Side-chain preferences of a minibinder against a bacterial Cu-Zn superoxide dismutase

The starting design was a helical minibinder of 73 residues, modelled with its second and third helices against an acidic surface, made mostly of loops, on a Cu-Zn superoxide dismutase from Alphaproteobacteria. Every gain, loss and unchanged result below, like every structure, was computed rather than measured.

Target sequence: MKTKLMACICGAALMTAPALAQDQSAMATFMNTEGEEVGSAELMQTEAGVEITATVSGLTEGEHGFHIHETGDCDPSNGFDSAGGHYNPTDNQHGFDNPEGPHAGDMENQVADVDGNLSADVVNDRVSLIEGEEGYLFDEDGSALMIHAEADDYMTDPGGDAGSRVACAVVEPADGM

Starting binder sequence: LIEYLRYLRDLYEPFVEQHPELPAARTLFDKARDMLRAAEAEEDPEESEMYARIAYYRFKTLGKFISQYEARQ

Folding the sequences together gives this model.
């Protein structure tokens, strides 16, 4: 008598689903020099760098300097002096058109439309949301996004002659992003 | 890159000429065009590329301004 037992086929089809590692993300809320909320930003780690998308209102039509500053402290009572200088862990000078530049926090100018609304979408490959990488934005001092009154000239140390600070946003880690 | 910037210049110039009421567009265009000229004149390839990158950023900013303006018309 030969009884064939059905072998349980345990499929070793392990899920080798490619885990696209969810990149680190951050958020920021812009305030103006009166302390009023005027916009927001999202920061997302990508393979190309940190993608920063922002919307801000109440700006003068035209070009504005747009930078990351070295301290996550947006105090409107001092015109955002509390945010310090441009984020500069590599001790560079300001500007894409400066042979000794740029700062890690230097980015291309953004534009406010005829209604005073600014929309930014930039990638910064000199900064990181990943702890232990050069340009890490969440060091002990944190970081802030800054909009300036004038255009960055891309050359002049230390700030590109971009003028006063008109909107500031502390960069904070995003929950669940 | 310079050849692409010449394309962008030629693409955007008509808008700027047709919209004298938009001085921000004229300012952006003139800054971008002047930097493109600097890139074209520069003999050092690395410095030429730095100037061309600035011209690119300025034309990109102008393109965004134009797109936003046209979407509201």

On helix 2 of the binder, Ala24, Leu28 and Lys31 faced target Glu61 and Glu63. Helix 3 supplied the rest of the interface, running from binder Met50 beside target Asp97, past target Tyr154 and Val111, to binder Arg72, which formed salt bridges with target Asp113 and Asp115. Each mutant was made from the running best and compared with it.

The first substitution, F65V, replaced a helix 3 phenylalanine that lay against target Glu61 and Val111. Computed binding went down sharply. The mutant could not be placed confidently on the target, so its contacts were unknown, but a short, branched valine probably could not cover the same surface as the ring.

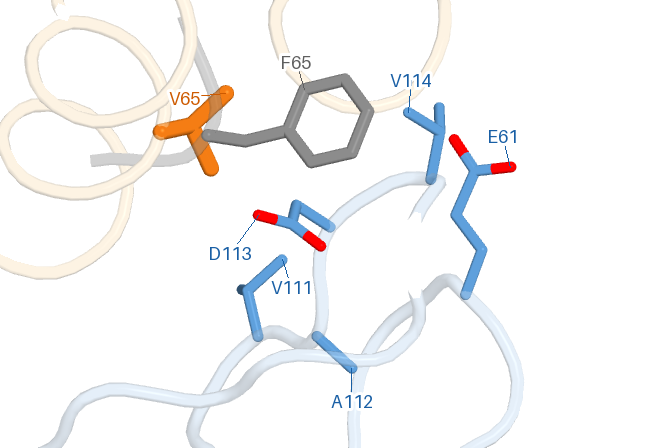
F65V beside target Glu61 and Val111, with the old side chain in gray, the new one in orange and target residues in blue. The close-ups each come from a single predicted structure, whose polar contacts are dashed; the discussion ignores those that don't recur across predictions.

F65K exchanged the same ring, with its contacts to target Glu61 and Val111, for a long, positively charged side chain. This mutant scored far below the starting design and also lacked a reliable pose. Lysine might seem suited to acidic neighbours, but both results suggested that the position needed a broad nonpolar surface.

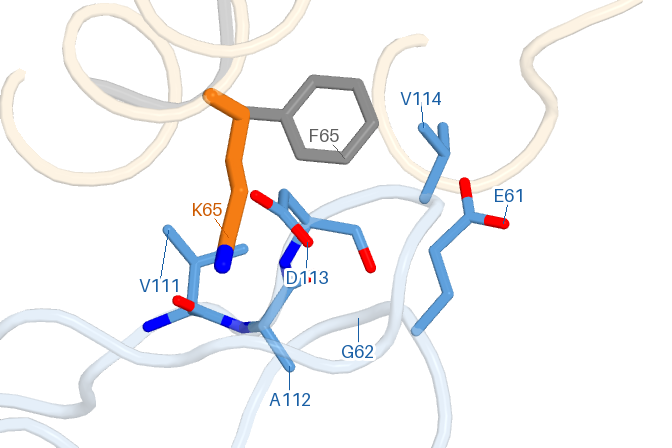
F65K laid onto the earlier design's pose, near target Glu61, Val111 and Asp113.

T61S removed a methyl group from binder Thr61, which touched target Val111 from the middle of helix 3. The result was a predicted gain, and the mutant became the running best. Ser61 rested against target Glu63 and hydrogen-bonded to it, while binder Lys31 lost its salt bridge to that glutamate. Binder Arg58 gained a hydrogen bond to the backbone of target Asp152, binder Lys64 traded one with target Gln110 for one with Ser119, and binder Phe65 reached target Val114. The smaller side chain may have let the helix settle differently while offering its hydroxyl to the carboxylate.

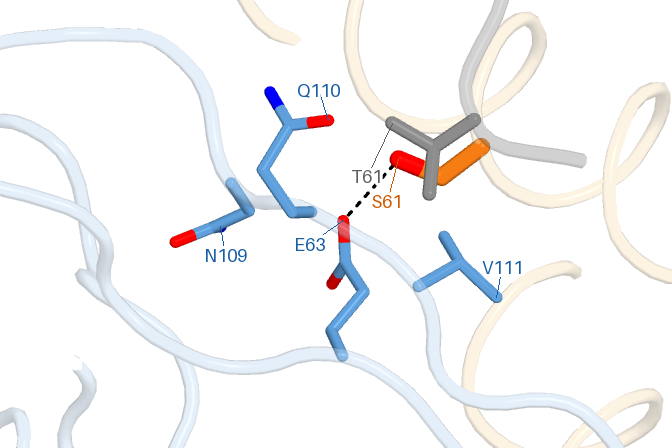
T61S with target Glu63, Gln110 and Val111.

I54R put a charge on helix 3 where isoleucine had been packed against target Asp97 and Tyr154. It was predicted to destabilize the complex severely, and no dependable arrangement of the two chains emerged. The loss of compact hydrophobic packing against the tyrosine probably outweighed any attraction between arginine and the nearby aspartates.

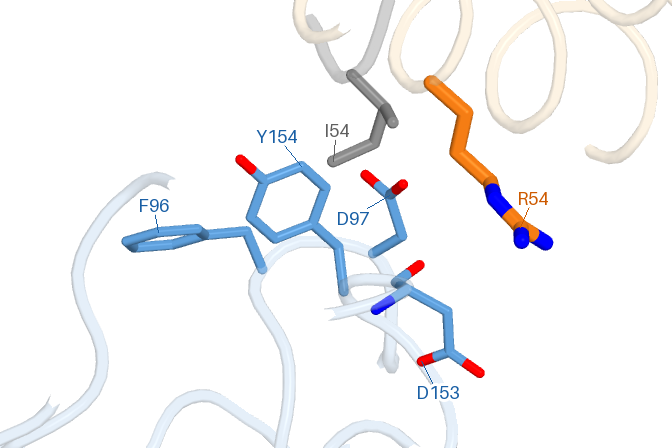
I54R with target Phe96, Asp97 and Tyr154.

One turn earlier, M50I altered a methionine in contact with target Asp97 and Asn98. Computed binding was essentially unchanged, and methionine was retained. Ile50 touched only Asp97, and binder Lys64 lost a hydrogen bond to target Ser119. A different nonpolar side chain appeared sufficient at this end of the interface.

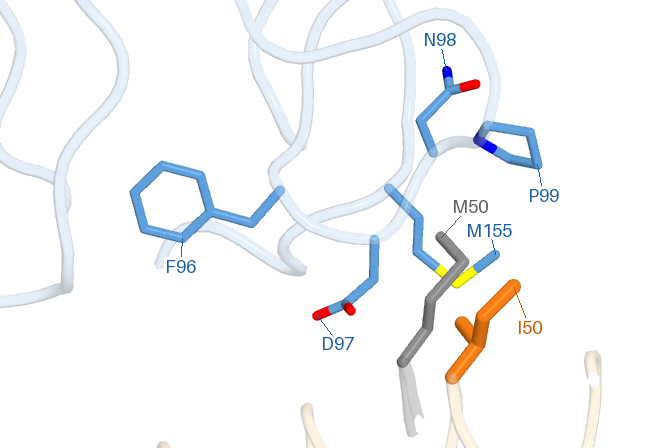
M50I beside target Asp97 and Asn98.

On helix 2, A24Y introduced an aromatic ring in place of the alanine that sat against target Glu61. A large predicted loss followed. The model gave no trustworthy pose, although a plausible explanation was that the helix ran too close to the target loop to accommodate tyrosine.

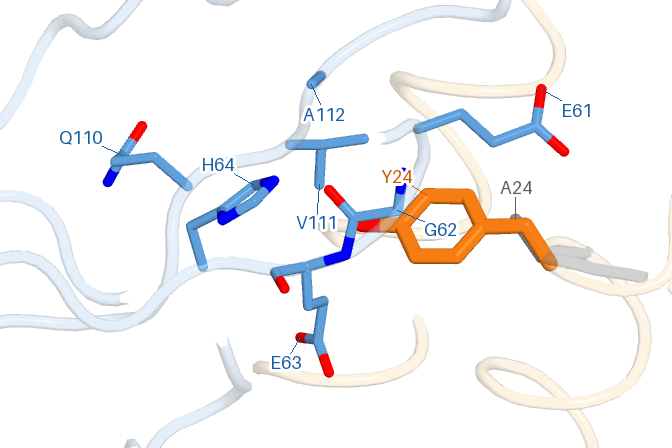
A24Y laid onto the earlier design's pose, near target Glu61, Gly62 and Glu63.

Q68G removed the side chain of binder Gln68, which leaned on target Asp113 late in helix 3. The mutant scored below the running best. Gly68 made no persistent contact with the target, and binder Lys64 lost a hydrogen bond to target Ser119. Both the missing packing and glycine's tendency to loosen helices may have contributed.

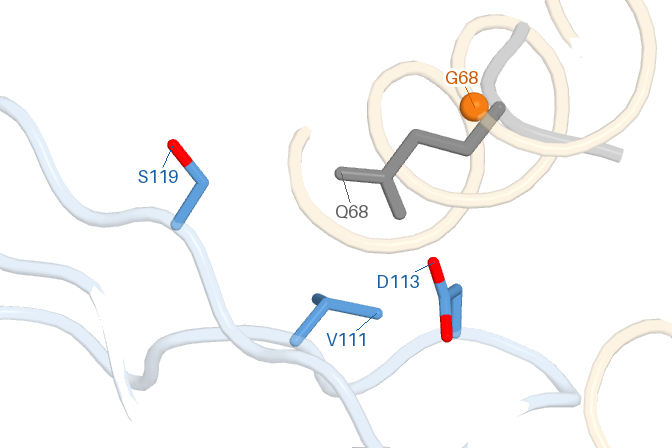
Q68G with target Val111, Asp113 and Ser119.

M50K placed a lysine where binder Met50 met target Asp97 and Asn98. Computed binding went down. Lys50 only grazed target Asp97 and Pro99, forming no salt bridge, and binder Lys64 again lost a hydrogen bond to target Ser119. Since that bond had also disappeared in the neutral M50I mutant, poorer packing at position 50 was the likelier cause.

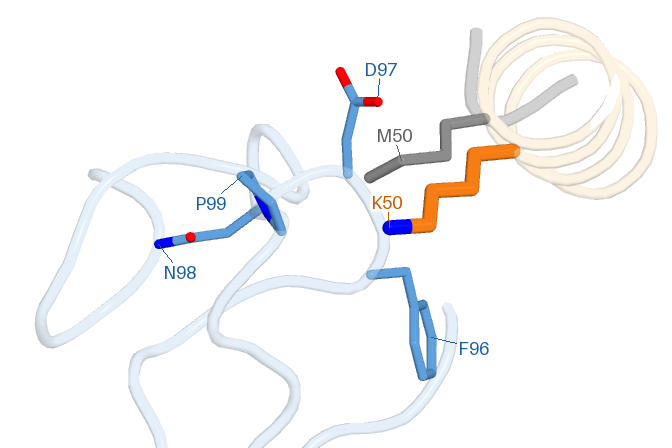
M50K beside target Asp97, Asn98 and Pro99.

L28I replaced the helix 2 leucine lying against target Glu63 with its isomer. The substitution was predicted to stabilize the complex and was carried forward, making T61S+L28I the running best. Ile28 touched the same glutamate and no contacts changed elsewhere, so the contacts did not explain the gain.

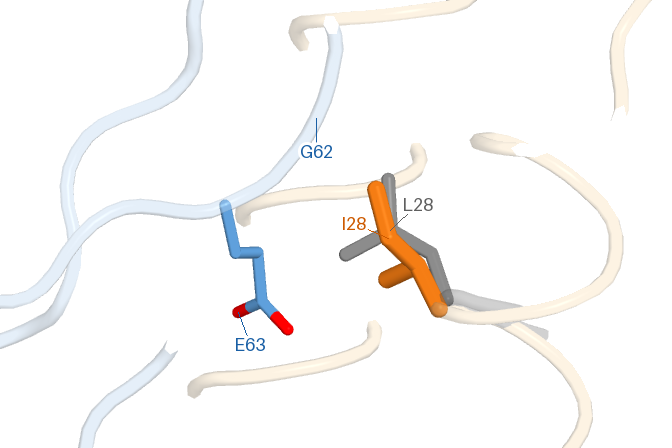
L28I with target Gly62 and Glu63.

S61M put a long, nonpolar side chain in place of the binder serine that hydrogen-bonded to target Glu63. The mutant scored about level with the running best, and serine stayed. Met61 gave up the hydrogen bond but spread across target Glu63, Asn109, Gln110 and Val111. Binder Tyr69 reached target Val114, whereas binder Tyr57 and Arg58 lost contact with target Glu108 and Tyr154, respectively. Wider packing apparently offset these losses, which suggested that small size was not a requirement here.

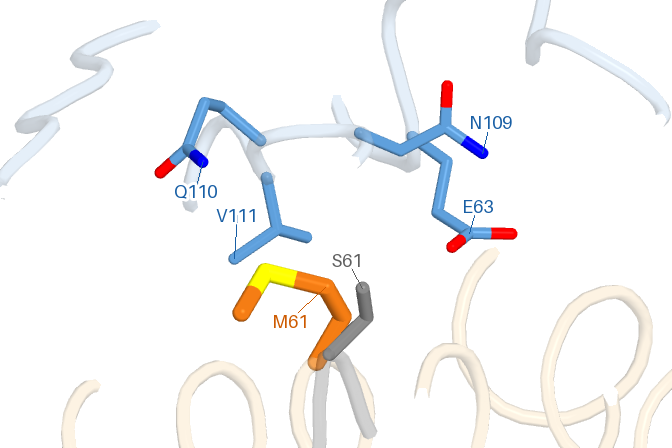
S61M with target Glu63, Asn109, Gln110 and Val111.

A24N replaced the binder alanine next to target Glu61 with a modestly larger, polar residue. Computed binding fell steeply. Yet Asn24 hydrogen-bonded to Glu61 and also touched target Gly62, and binder Ile54 and Phe65 gained contacts with target Phe96 and Glu61, respectively, although binder Tyr57 parted from target Tyr154. These changes did not readily account for so large a loss. Taken with A24Y, the result suggested little tolerance for anything larger than alanine, even when it added a hydrogen bond.

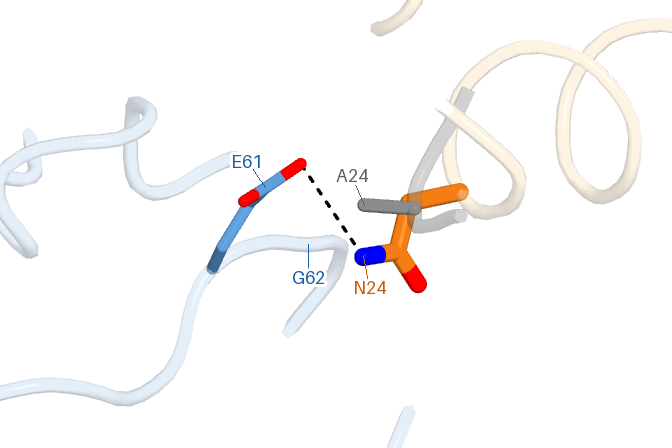
A24N beside target Glu61 and Gly62.

M50W introduced tryptophan at binder Met50, which in the running best touched only target Asp97. There was no appreciable predicted change, and the substitution was not kept. Trp50 lay against target Asp97 and Pro99, while binder Arg58 lost its contact with target Tyr154. As methionine, isoleucine and tryptophan fared alike and lysine fared worse, nonpolar character seemed to matter more than shape.

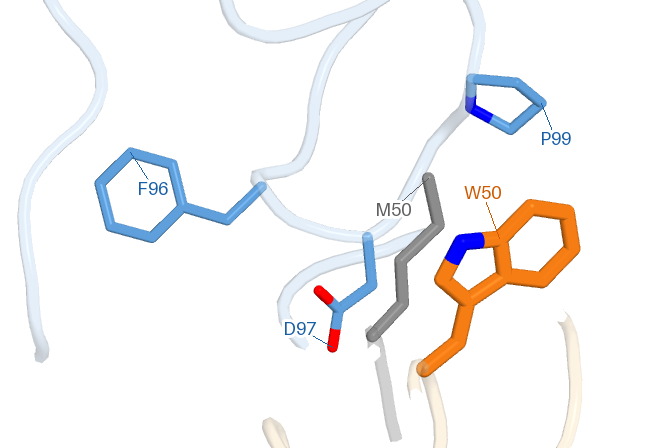
M50W with target Phe96, Asp97 and Pro99.

R58H changed a helix 3 arginine that formed a salt bridge with target Glu63, hydrogen-bonded to the backbone of target Asp152 and touched target Tyr154. The mutant scored above the running best and took its place. His58 packed against Glu63 and hydrogen-bonded to it. Elsewhere, binder Arg53 formed a salt bridge with target Asp97 and binder Ile54 reached target Met155, while binder Tyr51 and Tyr57 lost contact with target Asp97 and Glu108, respectively. The compact ring may have preserved a polar link to the glutamate while letting the early part of the helix sit more favorably.

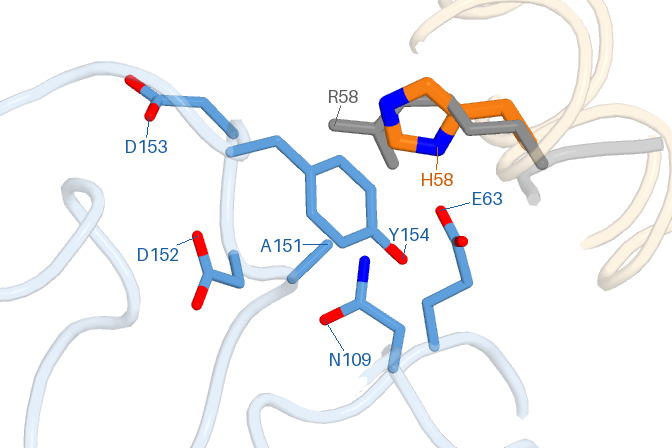
R58H with target Glu63, Asp152 and Tyr154.

Q68Y set an aromatic side chain where binder Gln68 contacted target Asp113. Computed binding held roughly steady, so glutamine remained. Tyr68 covered target Val111 and Asp113 and hydrogen-bonded to the backbone of target Ser119. However, binder Lys64 lost its own bond to that backbone, and binder His58 lost its packing against target Glu63, so the substitution seemed mainly to exchange one set of interactions for another.

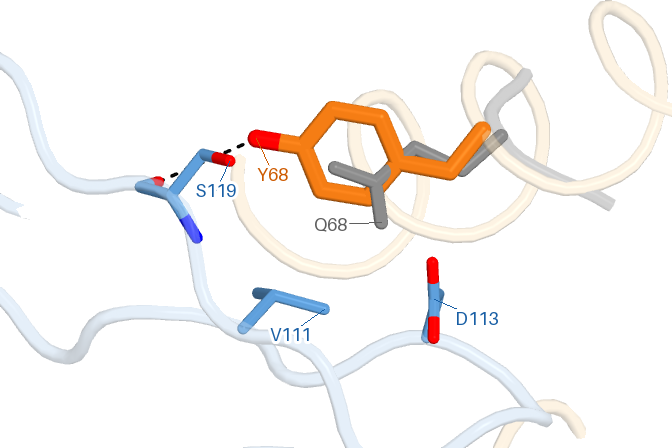
Q68Y with target Val111, Asp113 and Ser119.

Y57W enlarged the helix 3 aromatic residue that rested on target Phe96 and Tyr154. The predicted effect was neutral, and tyrosine was retained. Trp57 kept both contacts and added target Glu108, while binder His58 no longer packed against target Glu63. Either ring appeared adequate for this aromatic patch.

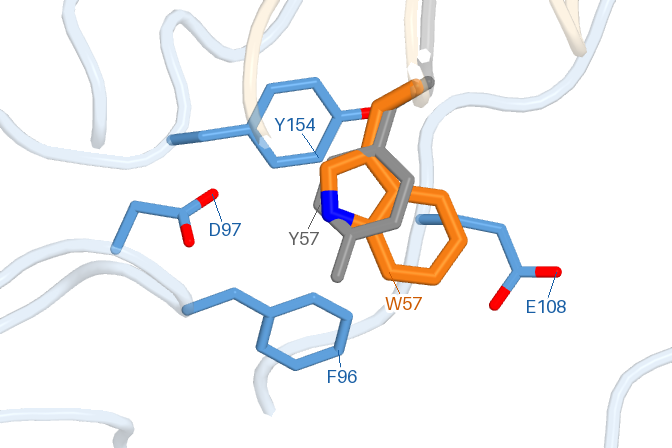
Y57W with target Phe96, Glu108 and Tyr154.

The best design overall was T61S+L28I+R58H, which scored far above the starting design and had a confidently predicted interface.

Final binder sequence: LIEYLRYLRDLYEPFVEQHPELPAARTIFDKARDMLRAAEAEEDPEESEMYARIAYYHFKSLGKFISQYEARQ

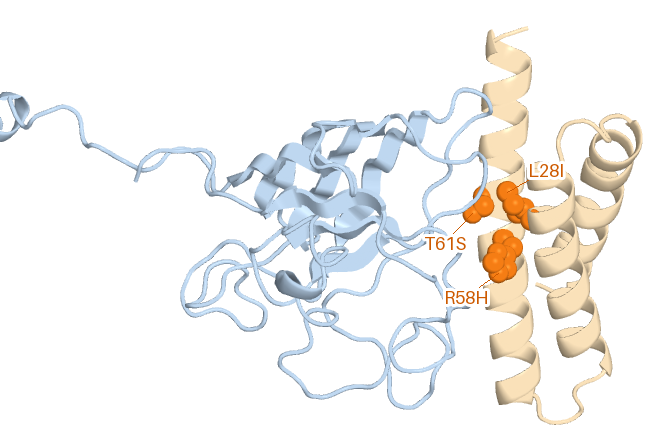
The whole final complex, with the target in pale blue, the binder in pale orange and the side chains that differ from the start as orange spheres.

Against this target, the predictions favored a binder that kept hydrophobic packing despite the acidic surface. The positions most sensitive to the substitutions tried were binder Phe65, a broad ring over target Glu61, Val111, Asp113 and Val114; binder Ile54, a compact nonpolar group against target Asp97, Tyr154 and Met155; and binder Ala24, a very small side chain beside target Glu61. All three retained substitutions touched target Glu63, where the models favored isoleucine at binder position 28 and compact hydrogen-bond donors at 58 and 61, although methionine did about as well as serine at 61. Binder Arg53, Lys60 and Arg72 supplied salt bridges to target Asp97, Glu108 and Asp115, respectively, but were never varied.

The predictions allowed more freedom elsewhere on the binder, accepting several nonpolar residues at position 50, tyrosine or tryptophan at 57, and glutamine or tyrosine at 68. They disfavored enlarging Ala24, shrinking Phe65 to valine and placing glycine at 68. They also argued against trading packing for positive charge simply because the target is acidic, since computed binding went down when this was done at positions 50, 54 and 65.